# An antibody Fv against a rhodanese domain, mutation by mutation

We start with an antibody Fv resting against a rhodanese domain-containing protein from Actinomycetota, with all six of its binding loops in contact.

The target: MALGINNSPSIEPEQLEKLIQDGFKLIDVREQDEWNAGHHKSAEHIPMGMITDNMNKFKDSEKYIFVCRSGARSGRVTNFIASQDIESYNLSGGMKELQNFTEKIFNSEGNPGQII

The starting design: VH: QVQLQESGPGLVKPSETLSLTCTVSGGFSEDEYYIFGWIRQPPGKGLEWIGSIDNYGMSYYNPSLKSRVTISVDTSKNQFSLKMNSMTAADTAVYYCAREVGIVVRGSLGYIRYIIAYWGQGTLVTVSS VL: QSALTQPPSVSGAPGQRVAISCTGSSALIGPRNKVHWYQQLPRTAPKLLIYGNDKRLSGVPDRFSGSQSGTSASLVITGLQPEDEADYFCQSTDSSTRAKVFGTGTKVTVL

All structures and binding effects here are model predictions, and experiments might disagree. Numbering is sequential along each chain. Antibody residues are labelled heavy or light, and all others are the target's.

The long third heavy loop spans the target's N-terminal stretch and the region around Glu87. Heavy Met58 and heavy Tyr60 lean on helical Phe80, while heavy Arg113 and light Arg98 converge near Asp85. This design is our first reference, and only a better mutant replaces it.

## Light arginine 32 to asparagine and light arginine 98 to glutamine

Once these mutations are made, the antibody is predicted to bind far more loosely. Light Arg32 has a salt bridge with Asp60, and light Arg98 hydrogen-bonds to the backbone of Gln84 and Asp85. The mutant cannot be placed reliably. Losing two positive charges beside acidic loops is a plausible cause.

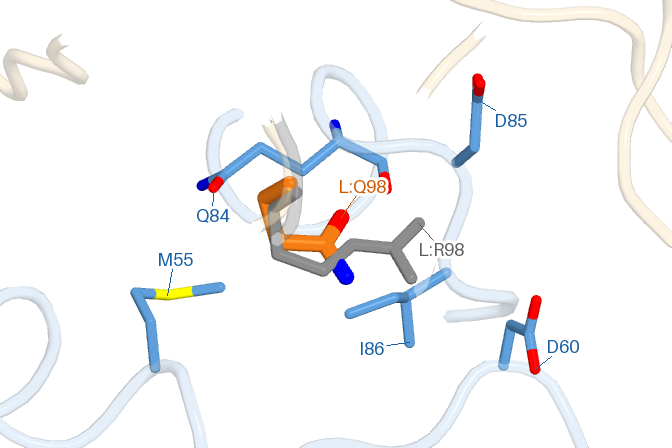
Light arginine 98 to glutamine, overlaid on the reference pose, with the old side chain gray, the new one orange, and target residues including Gln84 and Asp85 blue. Throughout, dashed lines are the polar contacts of just the one model drawn; the description keeps to bonds found in a majority of the models.

## Heavy glycine 102 to tyrosine, light arginine 98 to isoleucine and light lysine 100 to serine

In this mutant, predicted recognition is much poorer, and no dependable pose emerges. Heavy Gly102 makes a backbone hydrogen bond with Ile5, where a ring might not fit. Isoleucine cannot supply light Arg98's side-chain hydrogen bonds, while light Lys100 only grazes Ser83. We cannot apportion the blame.

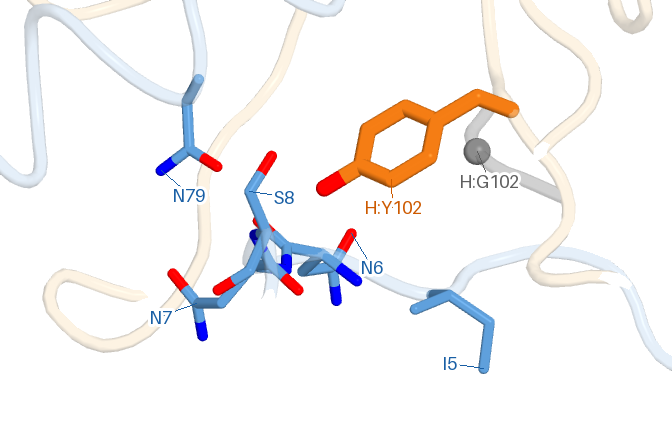
Heavy glycine 102 to tyrosine, overlaid on the reference pose near Ile5 and Asn6.

## Heavy isoleucine 112 to threonine and light threonine 93 to serine

With this pair, the antibody may well bind much as before, the predictions say. Heavy Ile112 touches Ile5, Asn7, Ser8 and Pro9, whereas threonine keeps only Ser8. Light Ser93 preserves a hydrogen bond to Asp85. New bonds from heavy Ser108 to Lys63 and Glu87 may offset the lost packing.

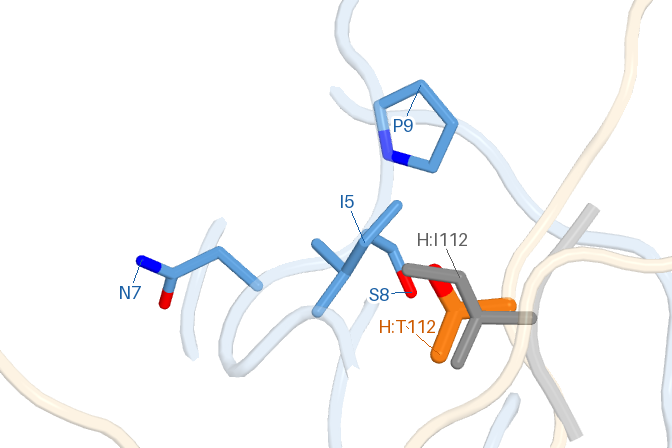
Heavy isoleucine 112 to threonine, beside Ile5, Asn7, Ser8 and Pro9.

## Heavy arginine 113 to threonine, heavy tyrosine 114 to methionine and light tyrosine 51 to arginine

We annotate this mutant as sharply reducing predicted affinity. It removes heavy Arg113's salt bridge with Asp85 and heavy Tyr114's ring against Ala82 and Ser83. Light Tyr51, in the framework, has no stable target contact but might support the loops. Without a trustworthy pose, the cause stays open.

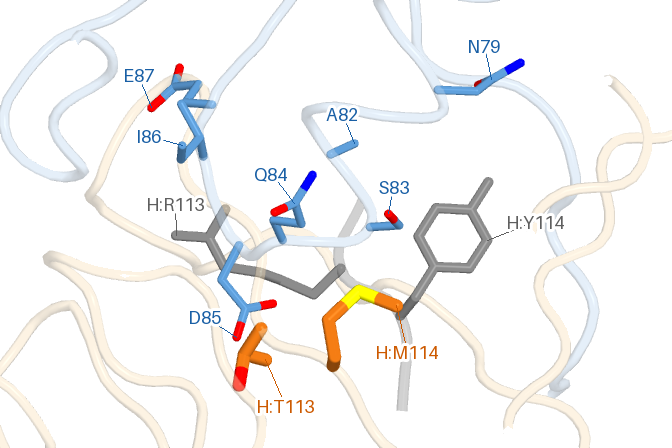
Heavy arginine 113 to threonine and heavy tyrosine 114 to methionine, overlaid on the reference pose near Ser83 and Asp85.

## Heavy isoleucine 103, heavy arginine 113 and light serine 95, each to tyrosine

Of the reference and this mutant, neither is the better predicted binder. Heavy Tyr113 still rests on Asp85, without the salt bridge. Heavy Tyr103 and light Tyr95 turn glancing contacts into packing on Leu3 and Asp60, respectively. The bridge therefore seems dispensable, at least with extra packing elsewhere.

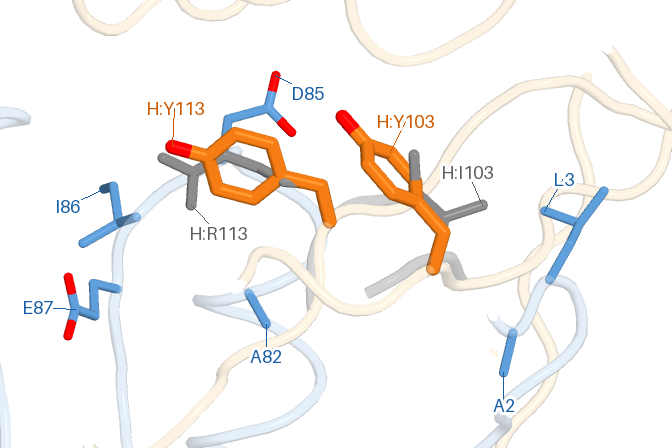
Heavy arginine 113 and heavy isoleucine 103 to tyrosine, with Asp85 and Leu3.

## Heavy tyrosine 33 to leucine, heavy isoleucine 112 to leucine and light arginine 98 to lysine

Once these go in, modelled binding is far looser and the pose uncertain. Heavy Tyr33's ring leaves Asn79, and the side chain beside Pro9 changes shape. Light Lys98 keeps the charge, so arginine's ability to donate several hydrogen bonds may matter, though either leucine could also be responsible.

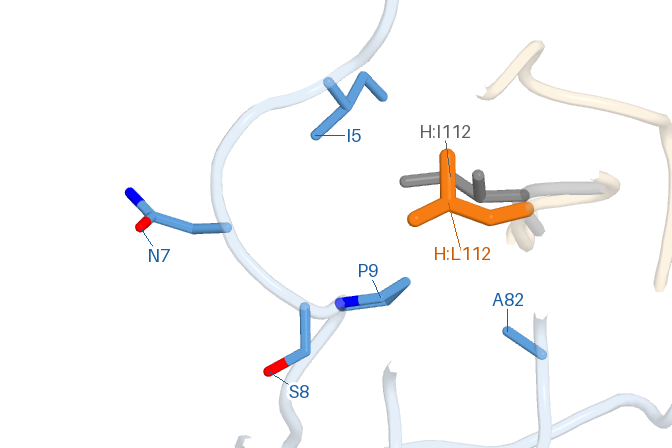
Heavy isoleucine 112 to leucine, near Ile5, Pro9 and Ala82.

## Heavy tyrosine 33 to lysine, light threonine 93 to alanine and light arginine 98 to lysine

With these three, the antibody is expected to bind much less avidly. Again there is no reliable placement. Alanine lacks the hydroxyl that bonds to Asp85, and the ring on Asn79 is gone. Every mutant replacing light Arg98 so far fares badly, but always alongside other mutations.

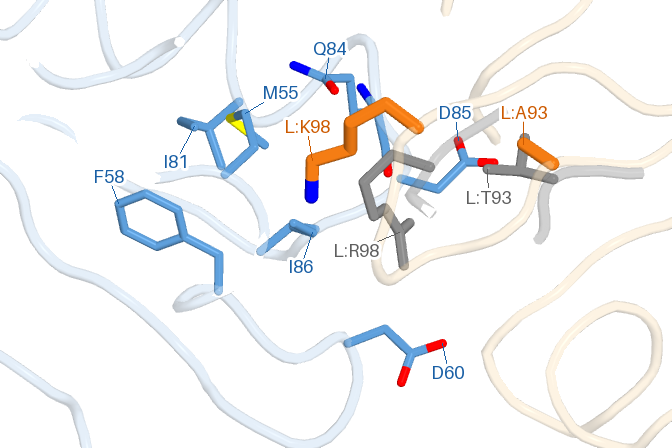
Light arginine 98 to lysine and light threonine 93 to alanine, overlaid on the reference pose near Gln84 and Asp85.

## Heavy serine 59 to tryptophan and light threonine 93 to lysine

With this pair, the antibody is predicted to bind about as before. Heavy Trp59, like the serine, merely brushes Thr52 and Phe80. Light Lys93 trades the hydrogen bond to Asp85 for one to Ser83's backbone, apparently an even exchange. The starting design remains our reference.

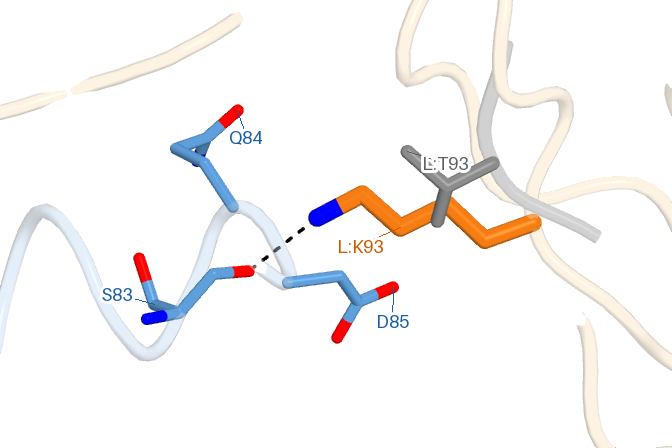
Light threonine 93 to lysine, beside Ser83, Gln84 and Asp85.

## Heavy methionine 58 to phenylalanine, heavy valine 104 to glutamate and heavy isoleucine 112 to serine

We annotate this mutant as enhancing predicted affinity, and carry all three mutations forward. Heavy Met58 touches Ile51 and Phe80, whereas phenylalanine reaches Met48, Thr52, Arg76, Val77 and Phe80. A broad ring plausibly fills this largely hydrophobic helical patch better.

Heavy Glu104 loses valine's faint contact with Ile5, and heavy Ser112 gives up the N-terminal packing, perhaps letting the loop resettle. No mutation can take sole credit.

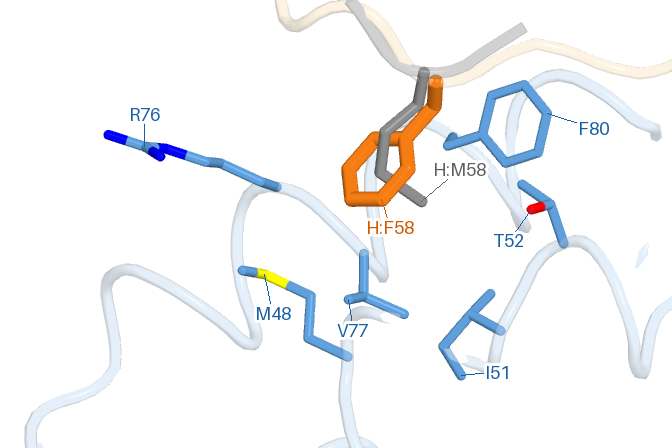
Heavy methionine 58 to phenylalanine, among Met48, Thr52, Val77 and Phe80.

## Heavy tyrosine 60 to leucine, and heavy tyrosines 111 and 114 to phenylalanine

Of the reference and this mutant, the better predicted binder is the mutant, which becomes our reference. Heavy Tyr60 by now touches only Phe80, and leucine adds Met55 and Gln84. Heavy Phe111 loses a hydrogen bond to Asp85 but keeps its packing on Pro9, Ala82 and Asp85 through Glu87. Heavy Phe114 stays on Ser83. The hydroxyls look expendable here, and a new salt bridge from light Arg98 to Asp60 may help.

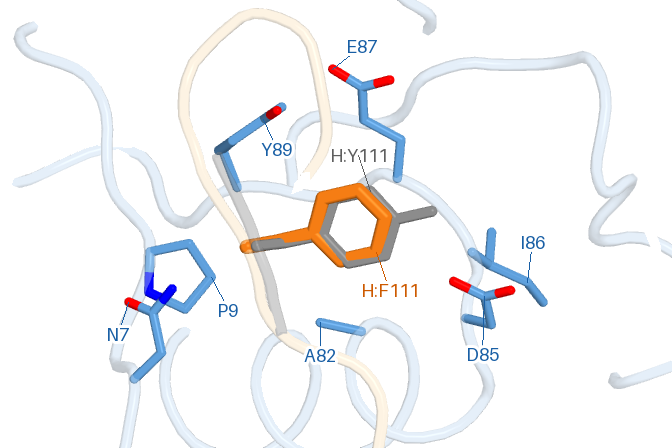
Heavy tyrosine 111 to phenylalanine, near Pro9, Ala82 and Asp85.

## Heavy leucine 60 to tyrosine, heavy phenylalanine 111 to tyrosine and heavy serine 112 to isoleucine

Once these starting residues return, computed binding is far looser. Heavy Tyr60 bonds to Ser83's backbone but loses Met55. Heavy Ile112 swaps serine's hydrogen bond to Asn7 for its old packing, while heavy Tyr111 touches only Glu87 and Tyr89. Heavy Phe58 also loses Thr52 and Val77, and heavy Arg106 its salt bridge with Asp85, suggesting that these positions jointly determine how the loops sit.

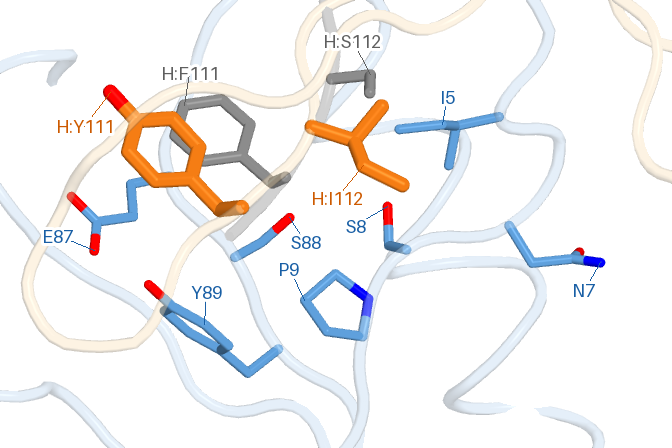
Heavy phenylalanine 111 to tyrosine and heavy serine 112 to isoleucine, with Pro9, Glu87 and Tyr89.

## Heavy isoleucine 35 to leucine and heavy leucine 109 to phenylalanine

In this mutant, predicted recognition is better, and we keep both mutations. Heavy Phe109 retains Leu19, Phe24 and Tyr89 and adds Ile11, so the larger side chain probably suits this hydrophobic cluster. Heavy Leu35 still only skims Ser83 and Gln84, though it could act indirectly. Elsewhere, heavy Asp54 meets Phe80, and heavy Ser108's backbone bonds to Tyr89.

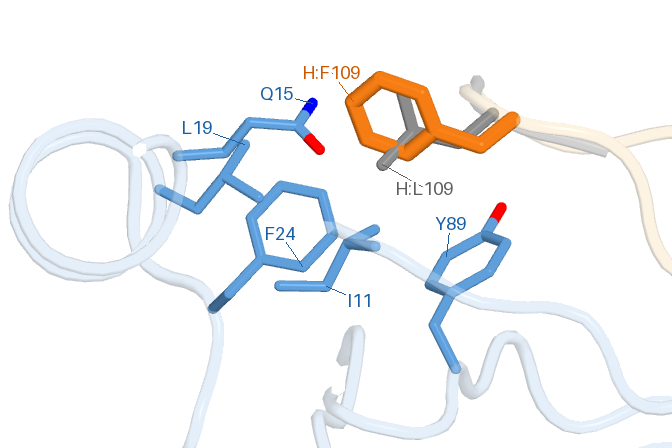
Heavy leucine 109 to phenylalanine, among Ile11, Leu19, Phe24 and Tyr89.

## Heavy aspartate 54 to asparagine and heavy phenylalanine 114 to valine

With this pair, the antibody is expected to bind far less avidly. Heavy Asn54 slips almost off Phe80. Heavy Val114 still touches Ser83 but loses the backbone hydrogen bond to it, and heavy Ser108 lets go of Lys63 and Glu87. Valine, branched near its backbone, may distort the loop, though its effect is not isolated.

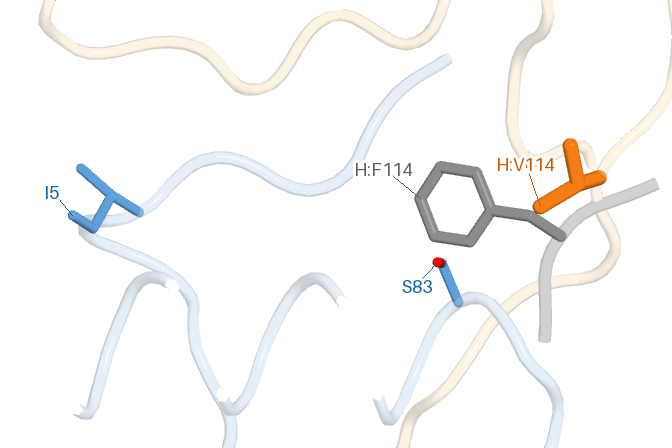
Heavy phenylalanine 114 to valine, with Ile5 and Ser83.

## Heavy glutamate 32 to isoleucine and heavy phenylalanine 111 to arginine

We annotate this mutant as roughly neutral for predicted affinity, so the reference stands. Heavy Ile32 loses a marginal contact with Asn6. Heavy Arg111 gives up Pro9, Ala82 and Ile86 and forms a salt bridge with Asp85, while heavy Arg106 loses its own. New hydrogen bonds elsewhere may balance the losses.

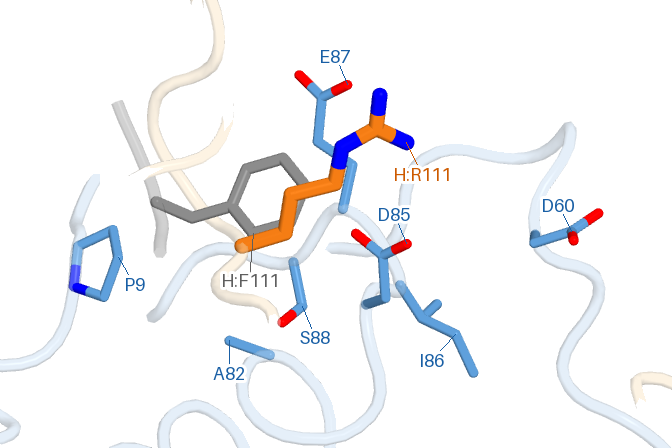
Heavy phenylalanine 111 to arginine, near Pro9, Asp85 and Glu87.

## What this target wants

Our best design, predicted to bind far better than the start, carries heavy-chain Leu35, Phe58, Leu60, Glu104, Phe109, Phe111, Ser112 and Phe114, with the light chain unchanged.

Its sequence: VH: QVQLQESGPGLVKPSETLSLTCTVSGGFSEDEYYLFGWIRQPPGKGLEWIGSIDNYGFSLYNPSLKSRVTISVDTSKNQFSLKMNSMTAADTAVYYCAREVGIEVRGSFGFSRFIIAYWGQGTLVTVSS VL: QSALTQPPSVSGAPGQRVAISCTGSSALIGPRNKVHWYQQLPRTAPKLLIYGNDKRLSGVPDRFSGSQSGTSASLVITGLQPEDEADYFCQSTDSSTRAKVFGTGTKVTVL

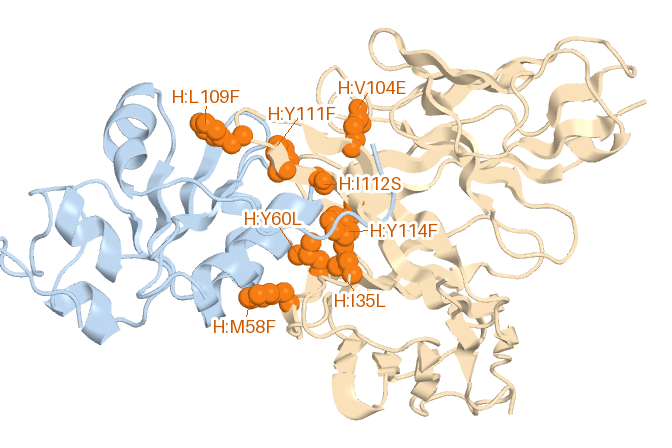
The final complex, with the target pale blue, the antibody pale orange and the mutated side chains as orange spheres.

The predictions favor hydrophobic side chains on two patches: heavy Phe58 and heavy Leu60 around Phe80, and heavy Phe109 against Leu19, Phe24 and Tyr89. Between them, they favor heavy Phe111 beside a small heavy Ser112, although heavy Arg111 is tolerated. Around acidic Asp60 and Asp85, they favor arginines, with light Arg98 bonding to the target's backbone.

They argue against replacing light Arg98, even with lysine, against restoring heavy Tyr60, Tyr111 and Ile112 together, and against pairing heavy Asn54 with heavy Val114. Each preference is inferred from mutations made in combination.